# Nanobody design against UPF0102 protein BGP75_09550

The target was UPF0102 protein BGP75_09550, from Oceanospirillales.

Target sequence: MSRQHGNAIEQQALDYLSRQGLKLVTRNFNTKMGEIDLIMQDGKTLVFVEVRYRKSPLFGNSAESVTWRKQKKLTLTAEFFLQRNSQMQNYPCRFDVIACSPGKNTADINWIKNAFQP

Starting nanobody, numbered sequentially along the chain: QVQLQESGGGLEQPGGSLRLSCATSGVDFVIIAMGWYRQAPGKQRELVATFPIFNETKYADFVEGRFTISRDNAKNTVYLQMNGLRPEDTAVYYCHARLYLIDLDEDEDYWGQGTQVTVSS

Here is the predicted structure of the unmutated complex.
């Protein structure tokens, strides 16, 4: 997937979540351990979001399935974020997946809340 | 080099209070959990409280609501507020940290040297 296509997909996920009432905290939070695509707030809950894209909806496995290694990397990166943003240290947290697939004008989005537990 | 430094121990009267602190220093790690253990003479080291980032805080049954663990992420410090102290709380209290070492891609456990808490009879 090209960088511009990936950026467009991530923007569509951000727009979708914003329409659902979530507020953006930051995007593309990068560390030596990994990257979190979107960090959002749903009220007082901090939501760490993985955005995934499948070129074919019929080909891919379940979009909510995040491998053990990826779960560990996301968890460690989220912990690093909390340690650098102490004002949020006591917020409830969750990990969501936005699974995107080809659509007519924009991607079809499947929002999976609590995709895994850390 | 990772170091854990406890402080705040001392002598107190029954019913009194102490606040233990444990600061983690060093570079290139992520704190996964911090907590407190204690060891009285002739006894095994036992959990007092643990504060993992994404899981619920856990307290040993003997705490009975008297102790509160808390954390200041900006200072990499965990605290144990000890209220309603009893003579049976007399022990060496050890800070524990479970750290992810970034350059090694490994989880490791670290222990402080301990701080003495003594509650008079």

All structures here were modelled, and every statement about binding is a prediction drawn from those models, not a measurement.

## CDR1 and CDR3 contacts

The first mutant combined I32Y in CDR1 with D107W in CDR3. In the starting design, which served as the parent, I32 rested against target L76 and D107 formed a salt bridge with target K72. The mutant was a far poorer predicted binder and could not be placed reliably on the target. Either bulky ring might have crowded the interface, but their effects could not be separated.

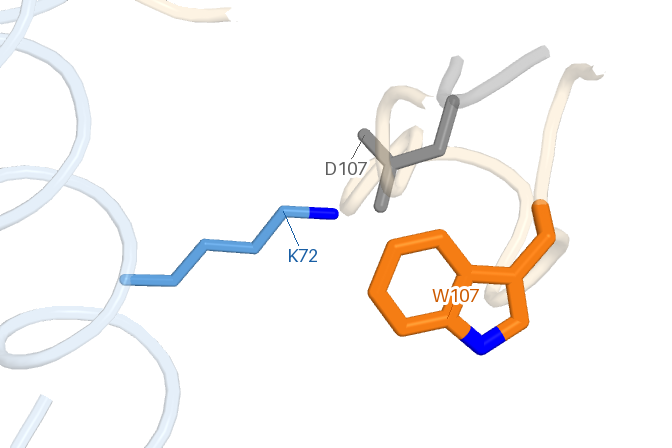
D107W near target K72, overlaid on the parent's pose, with the old side chain gray, the new one orange and target residues blue. These views use one predicted model apiece and draw its polar contacts as dashes; the text follows the consensus of the predictions, so the two can differ.

D103E lengthened a CDR3 aspartate that only grazed target K32. It was predicted to be harmless, though no improvement, and the parent was kept. The glutamate formed a salt bridge with target K32, while binder D28 lost its own bridge to that lysine. Trading one partner for another probably left little net gain.

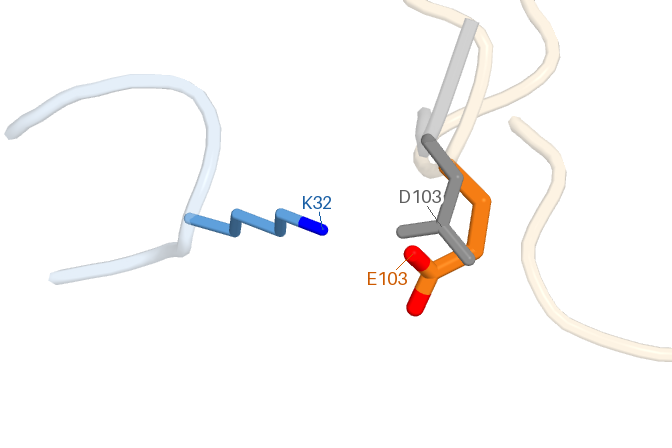
D103E beside target K32.

## CDR2 and the target's hydrophobic patch

F54Y added a hydroxyl to a CDR2 ring that lay among target T75, A78, E79, L82, C93, F95 and P118, a largely hydrophobic patch where a helix meets a strand. The mutation was predicted to be harmful, and modelling gave no dependable pose. The patch may have offered the hydroxyl neither room nor a hydrogen-bond partner.

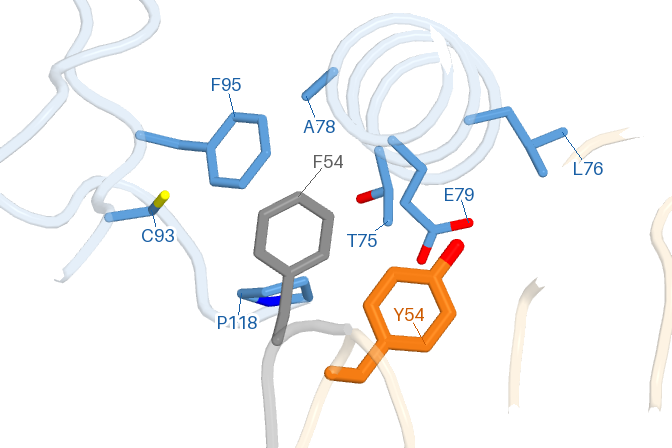
F54Y overlaid on the parent's pose, among target T75, A78, E79, C93, F95 and P118.

The next mutant paired I53M with F54L, changing both the ring in that patch and the neighbouring isoleucine, which leaned on target E79. It was a better predicted binder and became the parent. M53 reached target L82 as well as E79, and L54 kept most of the ring's contacts. Binder F29 gained a backbone hydrogen bond to target Q83, while the bridge from binder D28 to target K32 disappeared. A smaller residue in the patch and a flexible one beside it may have let the loop settle better, though this pair alone could not apportion the credit.

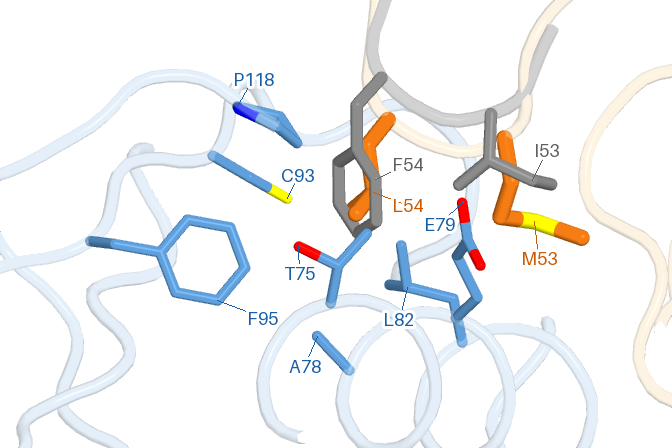
I53M and F54L with target T75, A78, E79, L82, C93, F95 and P118.

M53L and E56S were then made together. Binder M53 lay against target E79 and L82, whereas E56 had no consistent partner. The result was a much poorer predicted binder. L53 touched target T75 and E79 but not L82, and the F29 hydrogen bond to target Q83 was lost, outweighed by none of the gains, which included a salt bridge from binder R71 to target E79. Branched leucine may have lacked methionine's reach, although E56S could also have contributed.

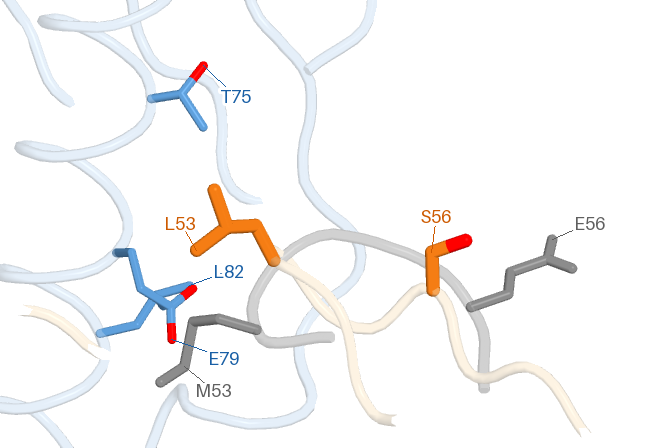
M53L and E56S with target T75, E79 and L82.

Another mutant carried F51Y and L54W. Binder F51 just brushed target N90, and L54 occupied the hydrophobic patch. This pair was predicted to be harmful. Y51 stayed marginal, while W54 covered the patch and hydrogen-bonded to target E79. New polar contacts formed with target K32 and K73, but binder F29 and N73 lost their hydrogen bonds to target Q83 and the L82 backbone. The large indole may have shifted the nanobody away from that end of the helix.

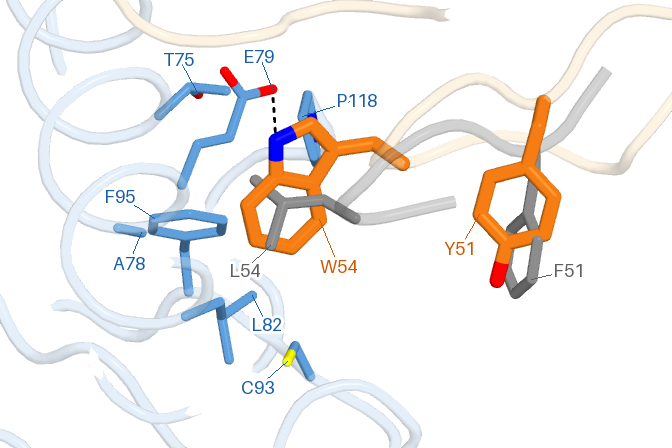
F51Y and L54W, shown with target T75, A78, E79, L82, C93, F95 and P118.

I32E with L54F put a charge where binder I32 touched target L76 and E79, and returned phenylalanine to the patch held by L54. The mutant was a poorer predicted binder than the parent. E32 made a salt bridge with target K72 but also sat close to the like charge of target E79. The same F29 and N73 hydrogen bonds vanished as with tryptophan, so a ring at position 54 may have been responsible, with charge repulsion a possible further cost.

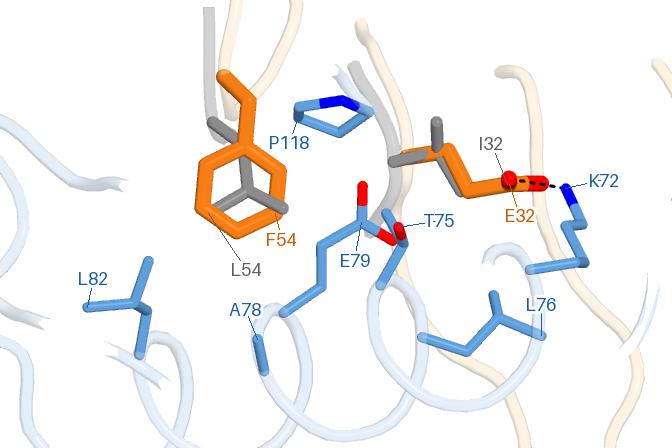
I32E and L54F with target K72, T75, L76, A78, E79, L82 and P118.

## The loops along the target helix

V30Y enlarged a CDR1 valine nestled among target M33, E79 and F80. It was predicted to be very harmful, and no convincing complex emerged. A space suited to valine was probably too tight for tyrosine.

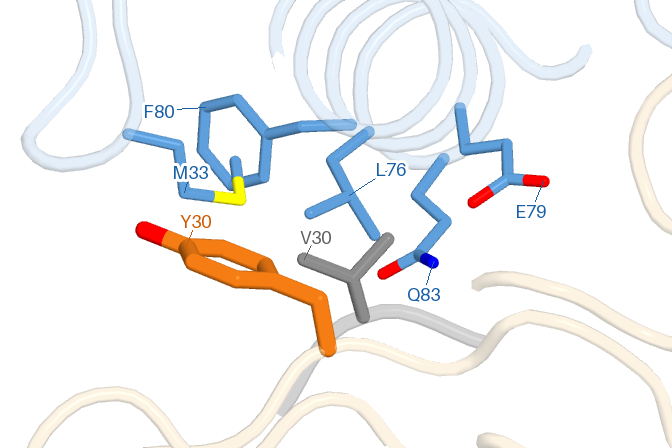
V30Y among target M33, L76, E79, F80 and Q83.

F29Y was combined with Y100D. Binder F29 hydrogen-bonded to target Q83 through its backbone, and Y100, in CDR3, lay across target M33 and L76. Together they made a far poorer predicted binder, with no reliable pose. Aspartate beside two hydrophobic residues would be costly to strip of water, but the hydroxyl added at position 29 might also have disturbed CDR1.

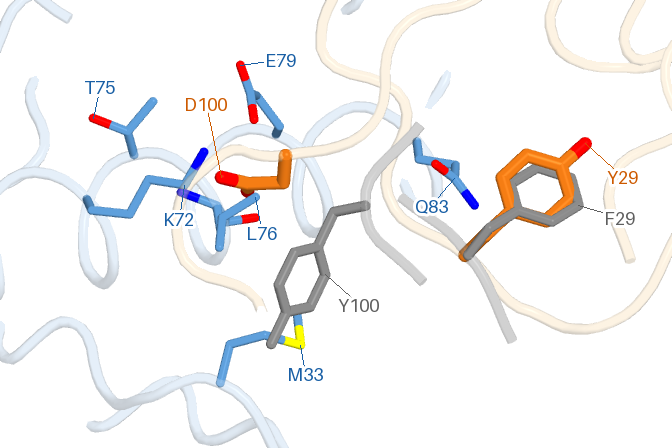
F29Y and Y100D overlaid on the parent's pose, near target M33, K72, L76, E79 and Q83.

L54E replaced the leucine in the hydrophobic patch with an acid of similar size. The change was predicted to be severely harmful, leaving the binding mode uncertain. A carboxylate there would probably have been buried against target L82 and F95 and repelled by target E79.

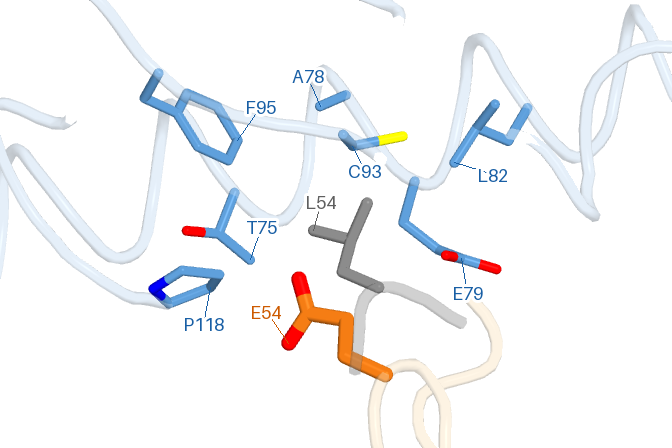
L54E with target T75, A78, E79, L82, C93, F95 and P118.

Y100H and D107G altered two CDR3 contacts, the tyrosine over target M33 and L76 and the aspartate bridged to target K72. The pair was predicted to be helpful, and this mutant became the parent. H100 kept only the contact with target L76, and G107 had no lasting partner. These losses did not explain the gain, though glycine may have allowed a more relaxed loop. Neither mutation could be credited alone, but the salt bridge was evidently dispensable in this setting.

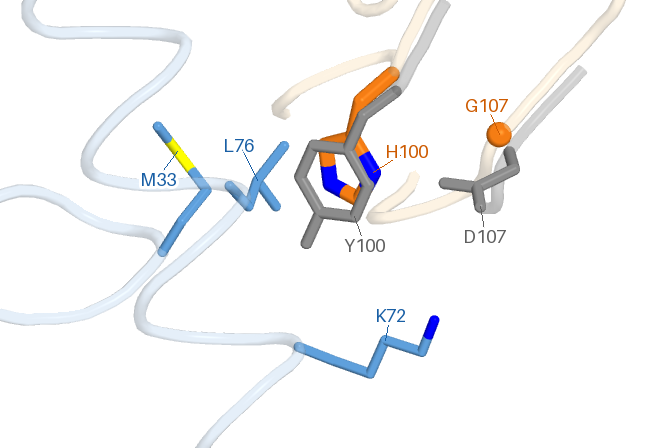
Y100H and D107G with target M33, K72 and L76.

F29G removed the side chain from the binder residue whose backbone bonded to target Q83. This mutant was a much poorer predicted binder. G29 lost the hydrogen bond and only skimmed target M33, F80 and Q83, and new hydrogen bonds elsewhere, to target K72 and Q89, did not compensate. The phenyl ring probably held CDR1 in shape, so a backbone contact could still depend on the side chain.

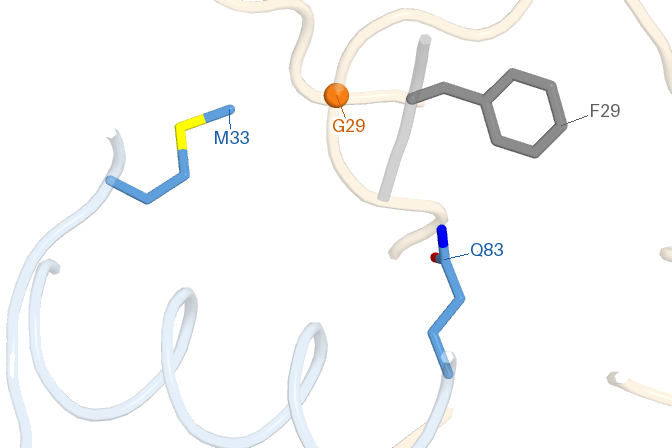
F29G near target M33 and Q83.

## The rim of CDR2

T57K changed a CDR2 threonine that had no regular contact with the target. The mutant was a better predicted binder and took over as the parent. K57 found no partner either, although framework residue N73 gained a contact with target Q83. The effect was presumably indirect, and the contacts offered no clear explanation.

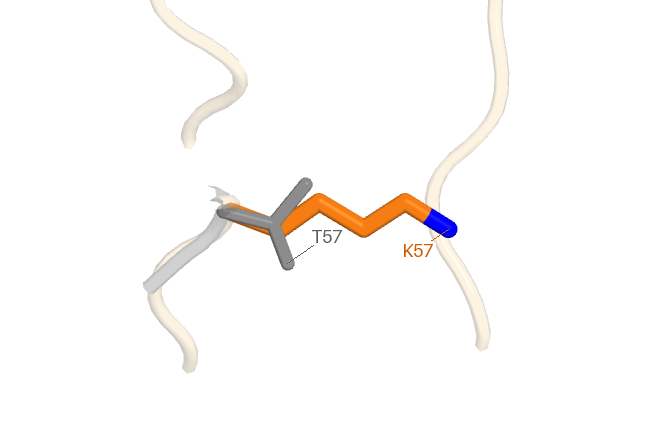
T57K, with no target residue close enough to be drawn.

N55Q and D103S came next. Binder N55 lay at the fringe of target P118, and in this parent D103 formed a salt bridge with target K32. The combination was predicted to be harmless but no better, so the parent stayed. Q55 hydrogen-bonded to the backbone of target P118, S103 lost touch with the target, and binder N73 slipped off target Q83. The changes may have cancelled, or these rim contacts may have mattered little.

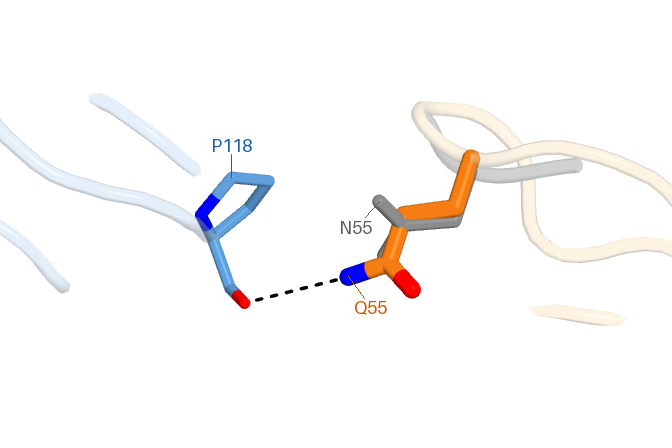
N55Q beside target P118.

N55V put a small hydrophobic residue in place of the same asparagine near target P118. Predicted binding was essentially unchanged, making it harmless, and it was not carried forward. V55 scarcely reached the proline, and binder N73 again lost its contact with target Q83. Position 55 seemed too peripheral to be selective.

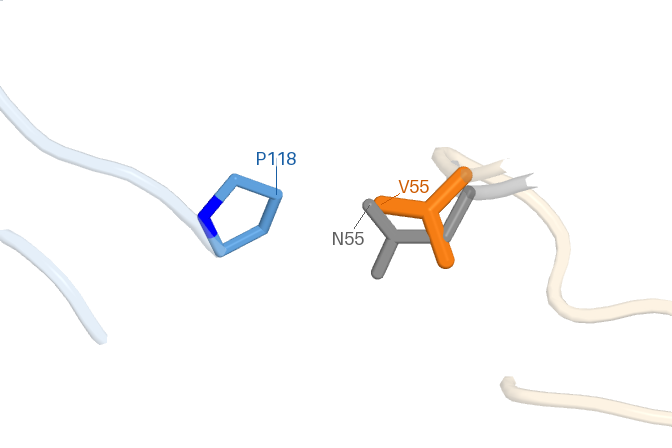
N55V beside target P118.

## Aliphatic residues in CDR1 and CDR2

I32Y was next paired with D103S, replacing the isoleucine against target L76 and E79 and the aspartate bridged to target K32. The mutant was a far poorer predicted binder and had no trustworthy pose. Because D103S had been tolerated alongside N55Q, and both mutants carrying I32Y had fared badly, crowding by tyrosine at position 32 was the likelier cause.

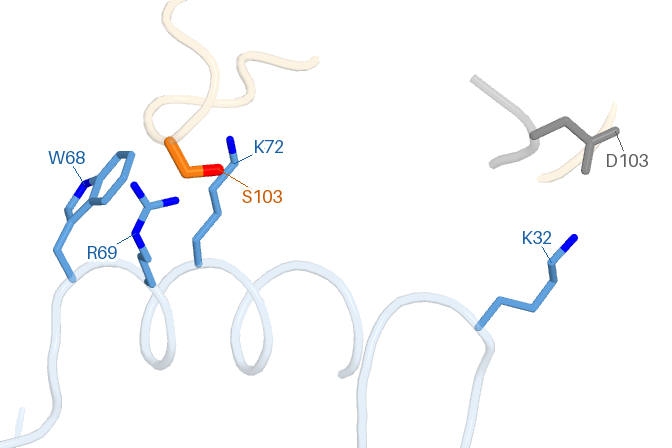
D103S overlaid on the parent's pose, with target K32, W68, R69 and K72.

I31L was made together with D103E. Binder I31 hydrogen-bonded to target Q83 through its backbone, and D103 paired with target K32. These mutations were predicted to be very harmful, and the complex could not be modelled with confidence. D103E had been harmless in the starting design, which cast suspicion on I31L. Isoleucine's branch near the backbone may have helped hold CDR1 in position.

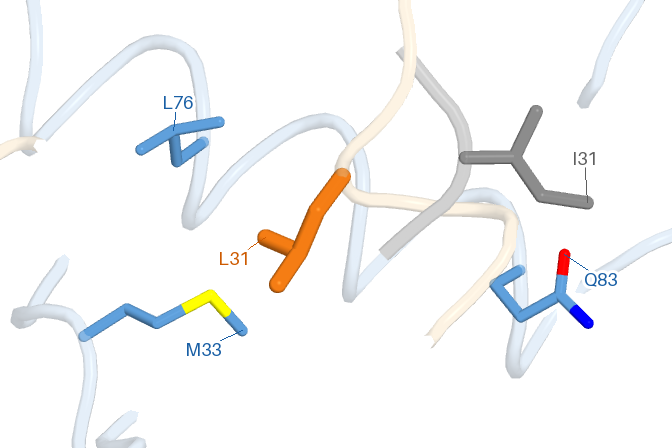
I31L near target M33, L76 and Q83.

L54F, now on its own, restored the original ring where leucine filled the hydrophobic patch. It gave a much poorer predicted binder. F54 kept the leucine's contacts and even reached target F48, but binder M53 lost target Q83, and framework residues R71 and N73 lost hydrogen bonds to the backbones of target Q89 and L82. The ring may have propped the neighbouring surface away from the target. This single mutation showed that, in this parent, the predictions preferred leucine even though phenylalanine touched more of the patch.

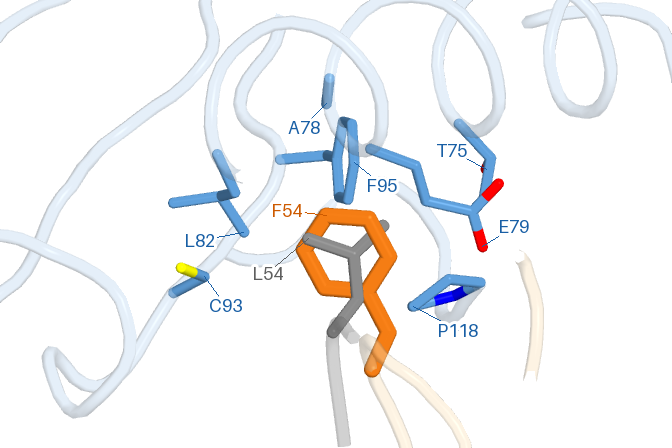
L54F with target T75, A78, E79, L82, C93, F95 and P118.

## What the target wants from a binder

The best design overall carried I53M, F54L, T57K, Y100H and D107G. It was a far better predicted binder than the starting nanobody, and its interface was modelled with confidence.

Final sequence: QVQLQESGGGLEQPGGSLRLSCATSGVDFVIIAMGWYRQAPGKQRELVATFPMLNEKKYADFVEGRFTISRDNAKNTVYLQMNGLRPEDTAVYYCHARLHLIDLDEGEDYWGQGTQVTVSS

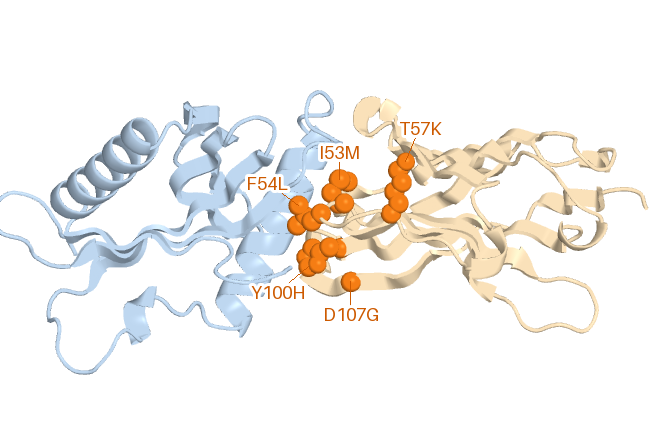
The final complex, with the target pale blue, the binder pale orange and side chains that differ from the start as orange spheres.

The predictions favored a medium-sized aliphatic residue, leucine, at binder position 54, in the patch around target T75, A78, L82, C93, F95 and P118. Flexible methionine accompanied it at position 53, lying over target E79, L82 and Q83. In CDR1 they favored compact V30 and I32 against target M33, L76, E79 and F80, with F29 and I31 retained to present their backbones to target Q83. Framework R71 and N73 completed the interface with hydrogen bonds to target Q89 and L82.

In CDR3, the favored design placed H100 on target L76 and I102 against target K32 and M33. Binder positions 55 and 103 looked tolerant, and salt bridges to target K32 and K72 appeared optional. Lysine was preferred at binder position 57, for no evident reason.

The predictions argued against rings or an acid at binder position 54, tyrosine at 30 and glycine at 29. Less certainly, since other mutations came with them, they disfavored tyrosine or glutamate at 32, leucine at 31 or 53, and aspartate at 100. Overall, they favored side chains that fitted the target helix without disturbing the hydrogen bonds at its far end.